Q: The target is a periplasmic or secreted lipoprotein, or possibly one domain of it.
Target sequence: MSHKLPVVSGEEMVKYLARHGFVPQRQTSSHVVVQKGWRVFSVPLHRELKRGTLNGILKQAGIDGEEFRRTFR
Starting antibody, heavy chain (HC) then light chain (LC): VH: EVQLQQSGPELVKPGASVKISCKASGYTFTDHVMNWVKQSHGKSLEWIGDIRLSIDLISYNQKFKARATLTVDKSSSTAYMELRSLTSEDSAVYYCVKGRRDDDGTIIMDVWGTGTTVTVSS VL: DIVMTQSPASLAVSLGQRATISCRASKSLIKDGVPQLHWYQQKPGQPPKLLIYLASKLHSGVPVRFSGSGSGTDFTLNIHPVEEEDVATYYCQHSGDEVITFGSGTKLEIK

This is the structural model for those sequences.
């Protein structure tokens, strides 16, 4: 049933990443670059992140999908 | 109805600073973006910067970054733009502009404030 | 910065006819298949008002006689039929880069 990743907007994802130490560095209208140490990547600010995009972001952040489901709120 | 009410006209001397206010109503202030735009007398528009309130991120056009400061007071739904070290080239109308985010993440400047005329005179 | 070249600088159109305004960007404004180009109307003494966003989408309350089209670097605003109330200056604006820039404007007059 609900073992999938939650439906998340790009802005919610940036807020989540900020709680995990990723600092917004610069942006365009539609994207934000975040950084924590050597990890630097872009987050699209879509109203709803596609699952592949969300999985890609979690991989780049070093955050396990199960951890994400547990801690996203 | 979304409204952005700006502070009144400013007459200032070169070298001074000005701080313009923009009171927002009719929407959830902290869910959106506030832009600032300069319009020199009948000339092109210049983007100064924005505050993306939902993620607390401030961005500046490099042209203005050394002299401009964008702030907000979330409790009063008011945005501010301060511009320092004024010269005659800063005489313009300044607008605050609400930005909404489209589905693809693009910020759409959908509502413009009433405008604040700044005149810098010797 | 992306340079926005807008033409013509002014044009005069008879009531009921078509006005065509061009905006050209110094590089492609397509991001993930989405055109990052917007149009504004500014009547004398008033703030700009949004007309069209994302090249072709009509903002709420804007009459259907306004339409936008374009691809990559070349974009067009059309007004058909032109009405008396359309006397204004029209600006394009991109959202395809970190720094936002506007076109220089096109002043529409009734002849």
């Amino acid at each position: 049933m609900s073992h999938k990743l939650p439906v998340v907007s790009g802005e919610e994802m940036v807020k989540y990443l900020a709680r995990h130490g990723f600092v917004p560095q610069r942006q365009t209208s539609s994207h934000v670059v975040v950084q924590k140490g050597w990890r630097v990547f872009s987050v699209p600010l879509h109203r709803e992140l596609k699952r592949g995009t969300l999985n890609g972001i979690l991989k780049q952040a070093g955050i396990d999908g199960e951890e994400f489901r547990r801690t996203f709120r | 109805e979304v409204q952005l009410q700006q502070s009144g006209p400013e007459l200032v001397k070169p070298g001074a600073s000005v701080k313009i206010s923009c009171k927002a109503s009719g929407y959830t202030f902290t869910d959106h973006v506030m832009n600032w735009v300069k319009q020199s007398h009948g000339k092109s528009l210049e983007w100064i910067g924005d505050i993306r309130l939902s993620i607390d991120l401030i961005s500046y056009n490099q042209k203005f970054k050394a002299r401009a400061t964008l702030t907000v007071d979330k409790s009063s739904s008011t945005a501010y733009m301060e511009l320092r070290s004024l010269t005659s080239e800063d005489s313009a109308v300044y607008y605050c502009v609400k930005g909404r985010r489209d589905d693809d993440g693009t910020i759409i400047m959908d509502v413009w404030g009433t405008g604040t005329t700044v005149t810098v005179s010797s | 910065d992306i340079v926005m070249t807008q033409s013509p600088a002014s044009l005069a159109v008879s009531l009921g006819q078509r006005a065509t305004i061009s905006c050209r960007a110094s590089k492609s404004l397509i991001k993930d298949g989405v055109p990052q180009l917007h149009w504004y109307q500014q009547k004398p003494g008033q703030p700009p008002k949004l007309l069209i966003y994302l090249a072709s989408k009509l903002h709420s309350g804007v009459p259907v006689r306004f339409s936008g089209s374009g691809s990559g670097t070349d974009f067009t605003l059309n007004i058909h039929p032109v009405e008396e109330e359309d006397v204004a200056t029209y600006y394009c604006q991109h959202s395809g880069d970190e720094v936002i820039t506007f076109g220089s404007g096109t002043k529409l007059e009734i002849k």
Nothing here rests on binding measured in a laboratory; the structures and the outcomes are all computed predictions. Residues marked HC or LC are the binder's, numbered straight along each chain, and all others are the target's. The first round makes one swap in CDR-H2, HC p.Ser59Asn. How does it fare?

A: It scores below the starting design, which stays the running best. Ser59 hydrogen-bonds to Gln27 and lies against it; Asn59 keeps no lasting contact, and HC Arg101 loses its bond to the backbone of Ser29. Asparagine is also polar but larger, so its size may be what fits poorly.

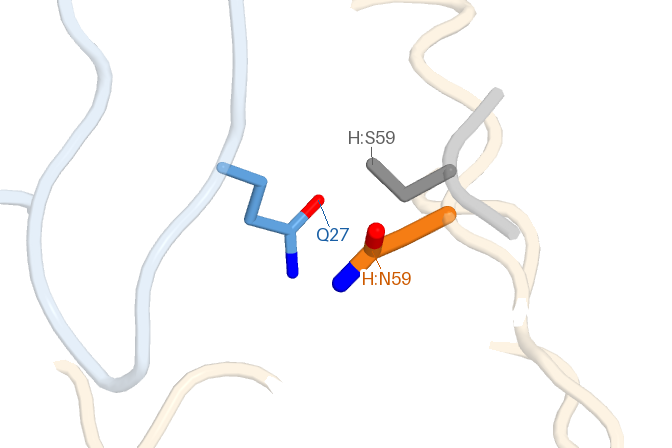
HC p.Ser59Asn near Gln27, with the old side chain in gray, the new one in orange and the target in blue. Each close-up shows one of several predicted models, with close polar atoms joined by dashes; only those that persist from model to model count as bonds in the text.

Q: The next round makes three swaps: HC p.Ser54Asp and HC p.Leu57Pro in CDR-H2, and HC p.Asp104Asn in CDR-H3. What happens?

A: The trio scores far below the running best and is not kept. Before the swaps, Ser54 hydrogen-bonds to Glu11, Leu57 rests against Pro24, Gln27 and Val32, and Asp104 only grazes the Ser30, Leu45 and His46 loops. The model cannot place the variant reliably, so its new contacts can't be read. Aspartate would bring a second negative charge towards Glu11, which may hurt, but the share of each swap is unknown.

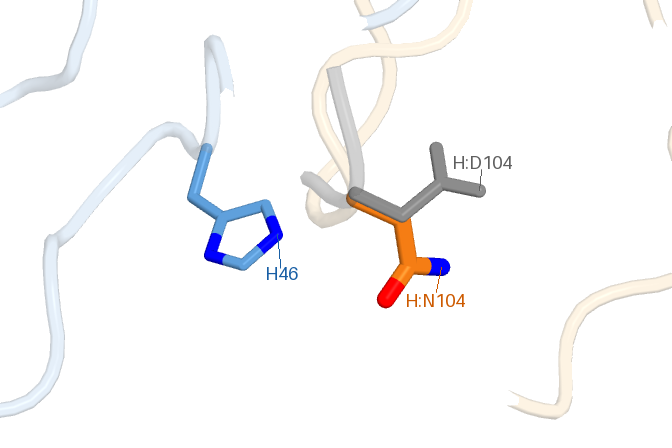
HC p.Asp104Asn near His46, with the variant laid onto the earlier design's pose.

Q: Now HC p.Leu57Asn is combined with HC p.Ile107Gln in CDR-H3 and LC p.Lys31Ser in CDR-L1. Does this help?

A: No, it is expected to reduce affinity, and the starting design still leads. Leu57 gives up its greasy side chain for a polar one, a plausible loss beside Pro24 and Val32. Ile107 touches Ser29 and bonds to it through its own backbone, while Lys31 has no lasting contact to lose. The variant has no dependable pose, so the damage can't be assigned to one swap.

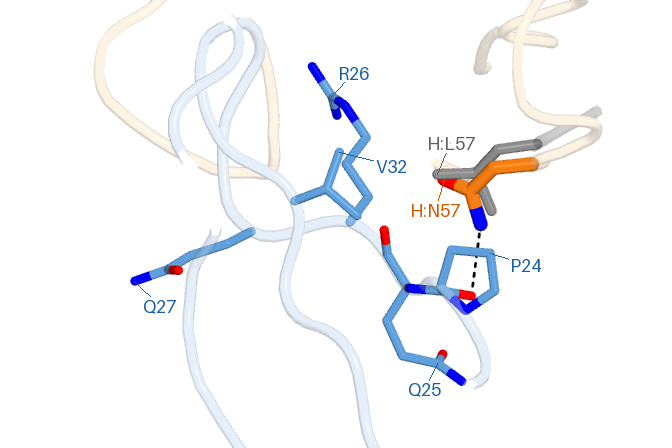
HC p.Leu57Asn beside Pro24, Gln25, Arg26, Gln27 and Val32.

Q: One swap in CDR-H3 comes next, HC p.Gly105Pro. What does a proline do there?

A: It scores below the running best, so glycine stays. Gly105 sits close to Ser29, Ser30, Leu45 and His46 without firm contact, whereas Pro105 presses on Leu45 and His46. HC Arg52 also turns to form a salt bridge with Glu11, but HC Arg101 no longer lies against that residue. The added contacts don't pay off, perhaps because proline stiffens a loop that glycine leaves flexible.

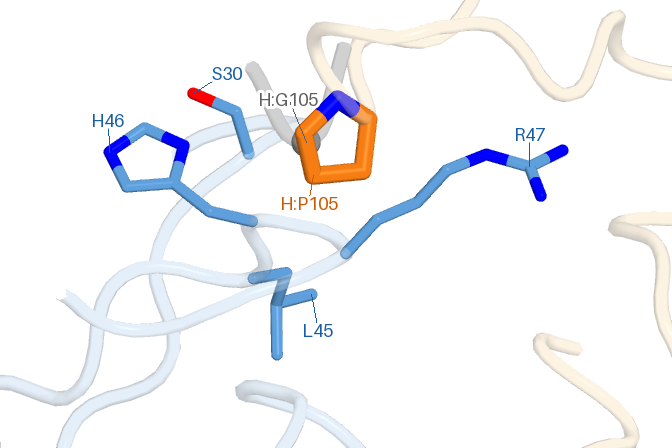
HC p.Gly105Pro near Ser30, Leu45, His46 and Arg47.

Q: Attention moves to CDR-L1 with a single swap, LC p.Gln36Glu. What is the result?

A: It scores above the starting design and becomes the running best. Gln36 makes no lasting contact, while Glu36 hydrogen-bonds to Ser30. The two side chains are similar in size, so the negative charge is the likely difference: it can make a stronger partner for a serine hydroxyl.

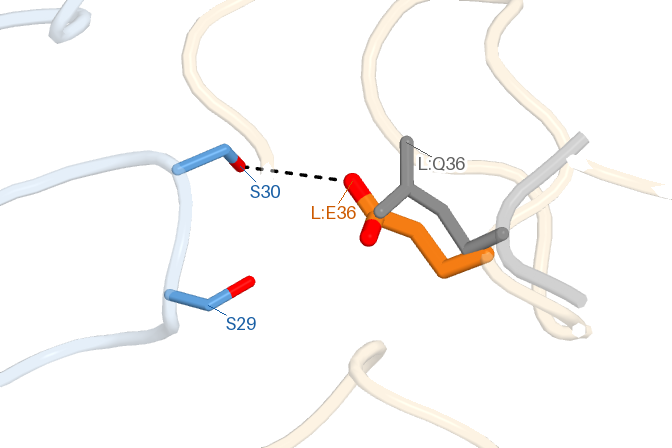
LC p.Gln36Glu beside Ser29 and Ser30.

Q: With LC Glu36 carried forward, HC p.Arg101Phe is tried in CDR-H3. Does losing that charge matter?

A: Hardly: it scores level with the running best and is not adopted. Arg101 has a salt bridge with Glu11, contact with Leu45 and a bond to the backbone of Ser29. Phe101 keeps only the bond from its own backbone to Arg47. Meanwhile HC Arg52 picks up a salt bridge with Glu11, which may make up for the lost charge pair.

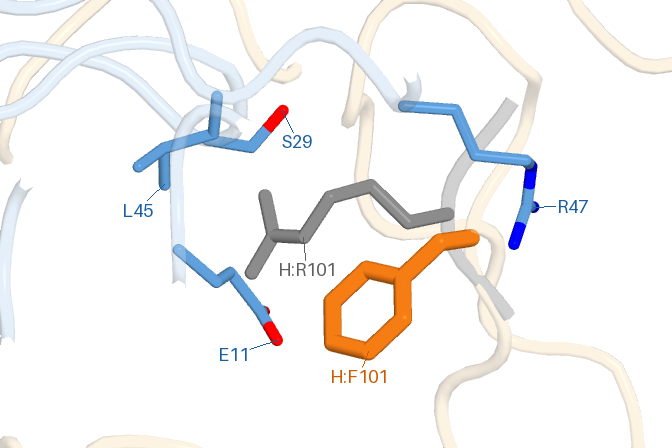
HC p.Arg101Phe near Glu11, Ser29, Leu45 and Arg47.

Q: Another single swap in CDR-H3 is HC p.Asp103Tyr. How does it compare?

A: No real change in affinity is expected, and Asp103 stays. The aspartate forms a salt bridge with Arg47; tyrosine gives that up but lies against the same arginine. The backbone-to-backbone bond with Arg47 survives. An aromatic ring can rest well on an arginine, which may balance the missing charge.

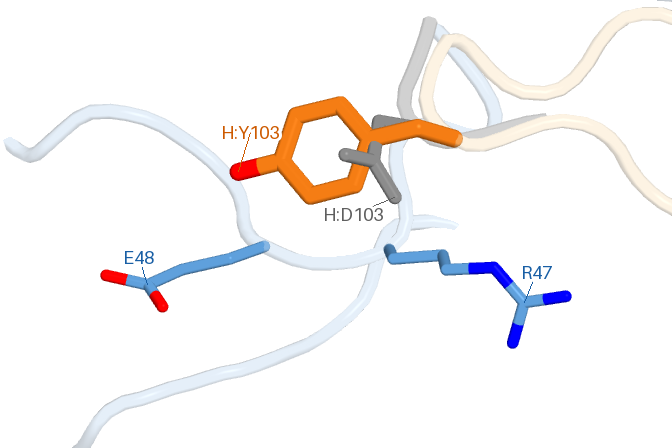
HC p.Asp103Tyr near Arg47 and Glu48.

Q: Three swaps follow: HC p.Ile107Tyr, LC p.Ser95Asn in CDR-L3, and LC p.Glu36Gln, which restores the original residue. Where does this land?

A: Level with the running best, which is left unchanged. Tyr107 still touches Ser29, and Asn95 still bonds to Ser29 through its backbone. Gln36 loses the bond to Ser30. Arg52 again reaches Glu11, so a cost at position 36 may be offset elsewhere, though the grouping hides each effect.

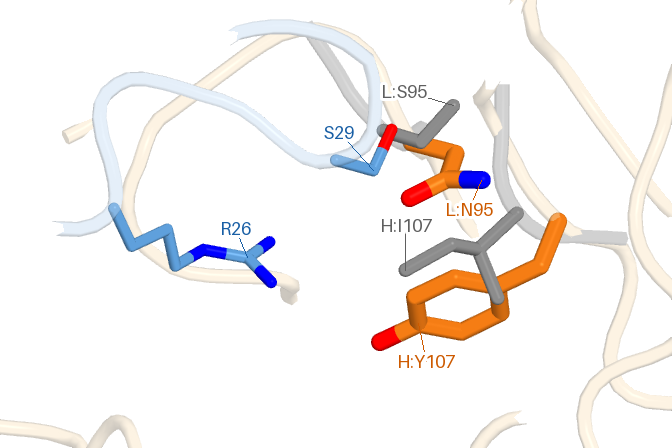
HC p.Ile107Tyr and LC p.Ser95Asn near Arg26 and Ser29.

Q: What about HC p.Ile55Leu in CDR-H2, HC p.Thr106Ser in CDR-H3 and LC p.Gly96Gln in CDR-L3?

A: The trio also matches the running best, without displacing it. Ile55 lies against Glu11 and Val14; Leu55 does the same and adds Lys15. Positions 106 and 96 stay at the fringe, near Ser29 and Ser30 and near Thr28 respectively. These are mild replacements with similar contacts, which fits the flat result.

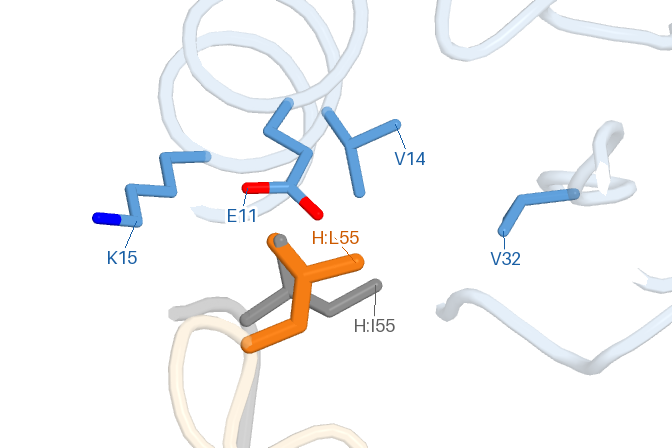
HC p.Ile55Leu near Glu11, Val14, Lys15 and Val32.

Q: The next set is HC p.Leu57Tyr, LC p.Glu36Gln and LC p.Ile100Asp, the last in CDR-L3. Do they work together?

A: They score below the running best and are dropped. Tyr57 actually touches Pro24 and Gln27 more firmly than Leu57 does in this model. Gln36 loses the bond to Ser30, and Asp100 loses a light touch on Arg26. The contacts don't show which swap is to blame.

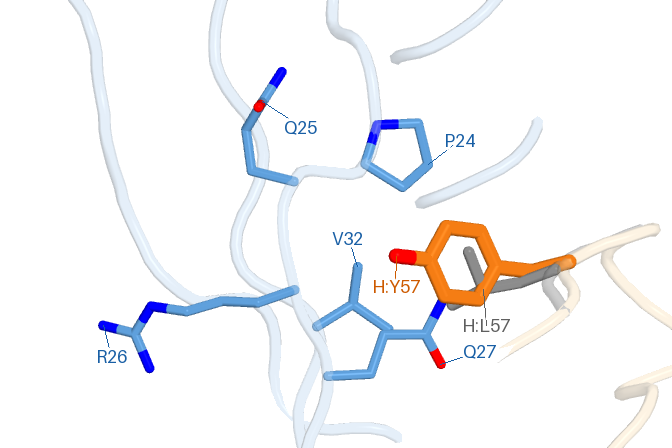
HC p.Leu57Tyr near Pro24, Gln25, Arg26, Gln27 and Val32.

Q: Now HC p.Arg101His and HC p.Asp102Glu in CDR-H3 are joined by LC p.Glu98Ala in CDR-L3. What is the verdict?

A: The set is expected to enhance affinity, and all three swaps join LC Glu36 in the running best. His101 trades the arginine's salt bridge with Glu11 for a hydrogen bond and keeps its backbone bond to Arg47. Glu102 remains at the edge of Arg47. Ala98 keeps its backbone bond to Arg26 and gains a backbone pairing with Gln27. Arg52 now holds the salt bridge with Glu11, but it does so in level-scoring rounds too, so it can't explain the gain alone.

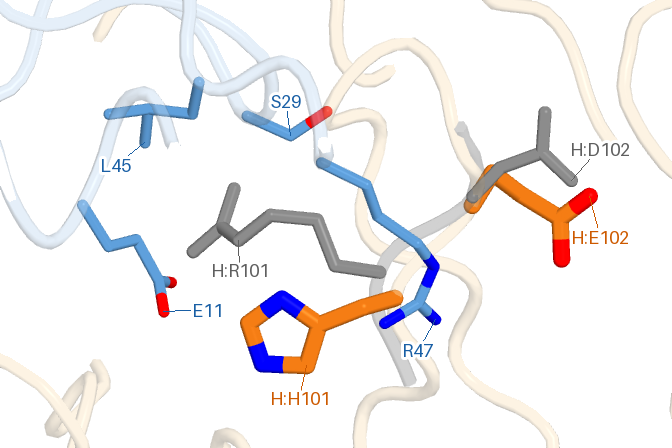
HC p.Arg101His and HC p.Asp102Glu near Glu11, Ser29, Leu45 and Arg47.

Q: A single swap in CDR-H2 tests HC p.Asp50Ala. What does removing this acid do?

A: It scores far below the running best, so Asp50 stays. The aspartate forms a salt bridge with Arg26, and alanine has no charge to replace it. HC Trp47 and Ser59 also lose their contact with Arg26. New contacts from Arg52 and Leu57 to Gln27 don't rescue the score.

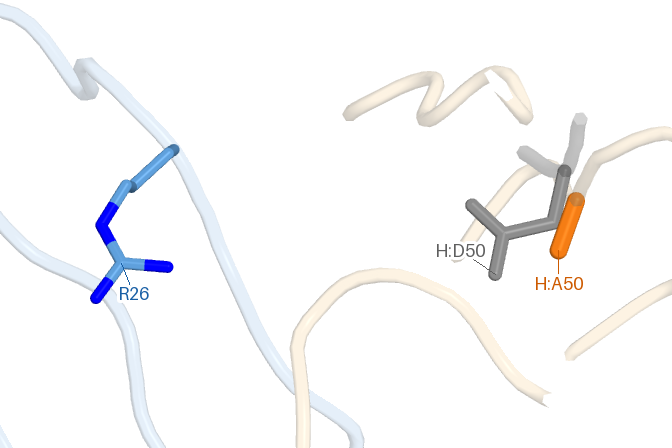
HC p.Asp50Ala beside Arg26.

Q: Next come HC p.Arg52Thr and HC p.Ser54Arg in CDR-H2 with HC p.Gly105Leu in CDR-H3. How do they do?

A: Affinity is expected to fall sharply, and none is kept. Arg52 has the salt bridge with Glu11, a bond to the backbone of Ser29 and contact with Leu45; uncharged threonine cannot form that salt bridge. Ser54 also bonds to Glu11, while Gly105 sits loosely by the loops. The variant can't be placed with confidence, so the blame remains shared.

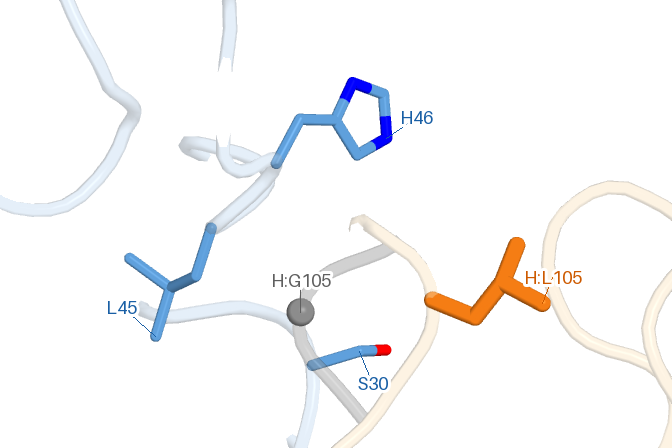
HC p.Gly105Leu near Ser30, Leu45 and His46, with the variant laid onto the earlier design's pose.

Q: Arg52 changes again in HC p.Arg52Ile, alongside HC p.Leu57Pro and LC p.Gly96Ala. Is the outcome different?

A: No, this set also lands far below the running best. Isoleucine, too, lacks the charge to pair with Glu11, and Pro57 replaces a leucine resting on Pro24. Gly96 has only a slight touch on Thr28. Again there is no trustworthy pose, and no swap is tested alone.

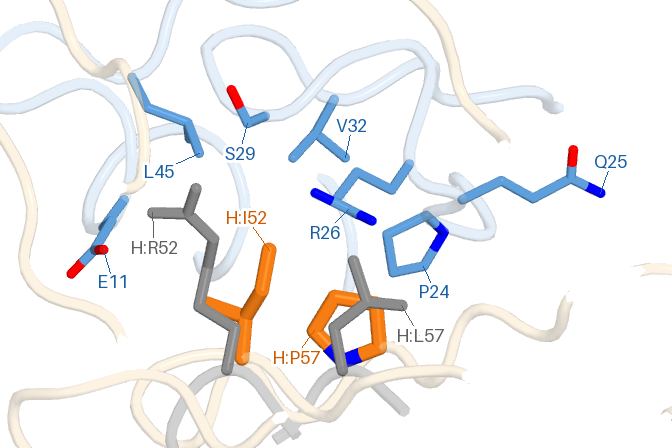
HC p.Arg52Ile and HC p.Leu57Pro near Glu11, Pro24, Gln25, Arg26, Ser29, Val32 and Leu45.

Q: Three swaps come next: HC p.Ile107Thr, LC p.Glu36Asp and LC p.Ala98Pro. What do they give?

A: They score above the running best and are all carried forward. Thr107 keeps the backbone bond to Ser29 but loses the side-chain contact. Asp36, shorter but still acidic, bonds to Ser29 and no longer to Ser30. Pro98 keeps its backbone bond to Arg26 and lies against Gln27, perhaps helped by its greasier surface. His101 now bonds to the backbone of Leu45. The gain belongs to the set.

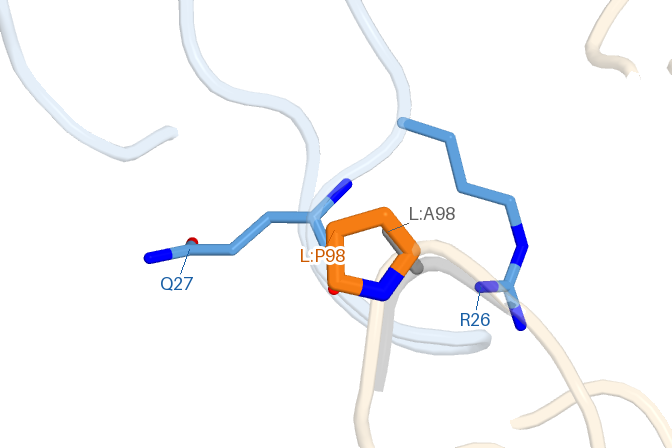
LC p.Ala98Pro beside Arg26 and Gln27.

Q: From there, HC p.His101Lys is combined with LC p.Pro98Glu and LC p.Ile100Lys. Do the added charges help?

A: They score far below the running best and are rejected. Lys101 and Glu98 form new salt bridges, with Glu11 and Arg26 respectively. However, position 101 loses its bonds to Leu45 and Arg47, and Lys100 gives up Ile100's contact with Arg26. Putting a positive charge near that arginine may be costly, though the swaps aren't separated.

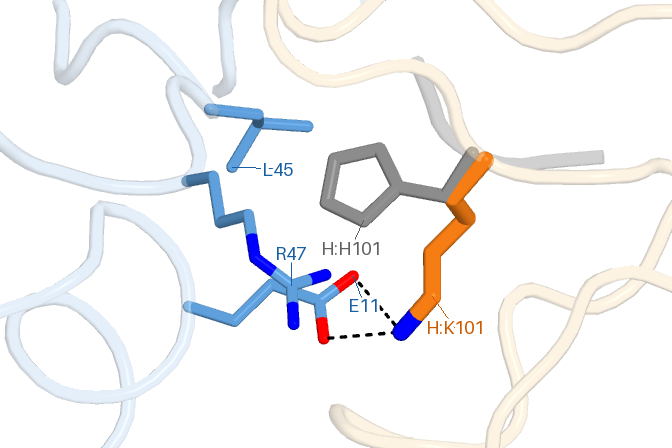
HC p.His101Lys near Glu11, Leu45 and Arg47.

Q: And HC p.His101Arg with LC p.Gly96Leu and LC p.Pro98Glu?

A: This trio is expected to reduce affinity, so the running best holds. Arg101 regains a salt bridge with Glu11 but loses the bond to Leu45 and brings its positive charge close to Arg47, a likely penalty. Leu96 still makes only slight contact with Thr28. Glu98 keeps the backbone bond to Arg26, but LC Asp36 loses Ser29 and LC Ile100 loses Arg26.

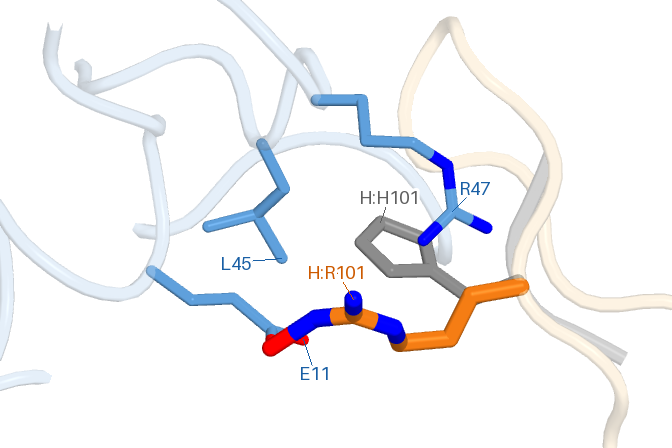
HC p.His101Arg near Glu11, Leu45 and Arg47.

Q: Which design stands best once all the rounds are told?

A: The one carrying HC p.Arg101His, HC p.Asp102Glu, HC p.Ile107Thr, LC p.Gln36Asp and LC p.Glu98Pro relative to the start. It scores far above the starting design, with moderate confidence in its predicted interface.
Final design, HC then LC: VH: EVQLQQSGPELVKPGASVKISCKASGYTFTDHVMNWVKQSHGKSLEWIGDIRLSIDLISYNQKFKARATLTVDKSSSTAYMELRSLTSEDSAVYYCVKGRHEDDGTTIMDVWGTGTTVTVSS VL: DIVMTQSPASLAVSLGQRATISCRASKSLIKDGVPDLHWYQQKPGQPPKLLIYLASKLHSGVPVRFSGSGSGTDFTLNIHPVEEEDVATYYCQHSGDPVITFGSGTKLEIK

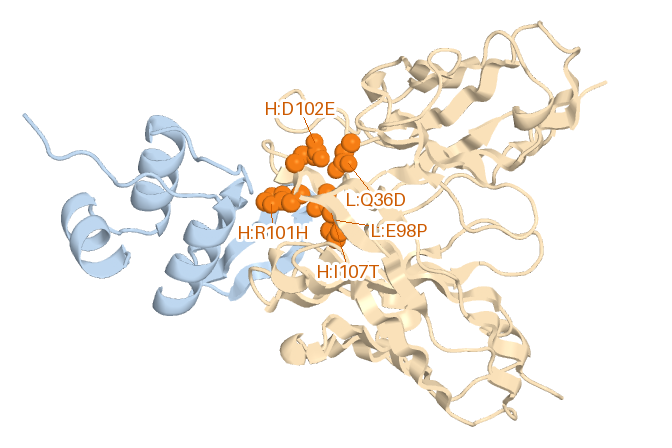
The whole final complex, with the target in pale blue, the binder in pale orange and the side chains that differ from the start as orange spheres.

Q: What, then, does this target want from a binder?

A: The predictions favor matching its charges. The clearest case is HC Asp50 facing Arg26, where a lone swap to alanine is very costly. An arginine at HC 52 suits Glu11, and both sets that remove it fail badly, though never in isolation. An acid at LC 36 suits Ser29 and Ser30: glutamate helps on its own, and aspartate belongs to a set that gains.

Small or greasy residues matter too. Serine is favored over asparagine at HC 59, and glycine over proline at HC 105. Keeping HC Ser54 and Leu57 looks prudent, since every set that changes them loses. LC Ile100 likewise seems better left greasy than charged.

Some positions are more forgiving. HC 103 accepts aspartate or tyrosine beside Arg47, and HC 55 probably accepts isoleucine or leucine. At HC 101, phenylalanine matches arginine, while histidine appears only in sets that gain. Returning to a positive charge there coincides with losses, but always alongside LC p.Pro98Glu, so both changes are best avoided without either being proven at fault. Above all, a new salt bridge doesn't guarantee a better prediction if it costs contacts elsewhere.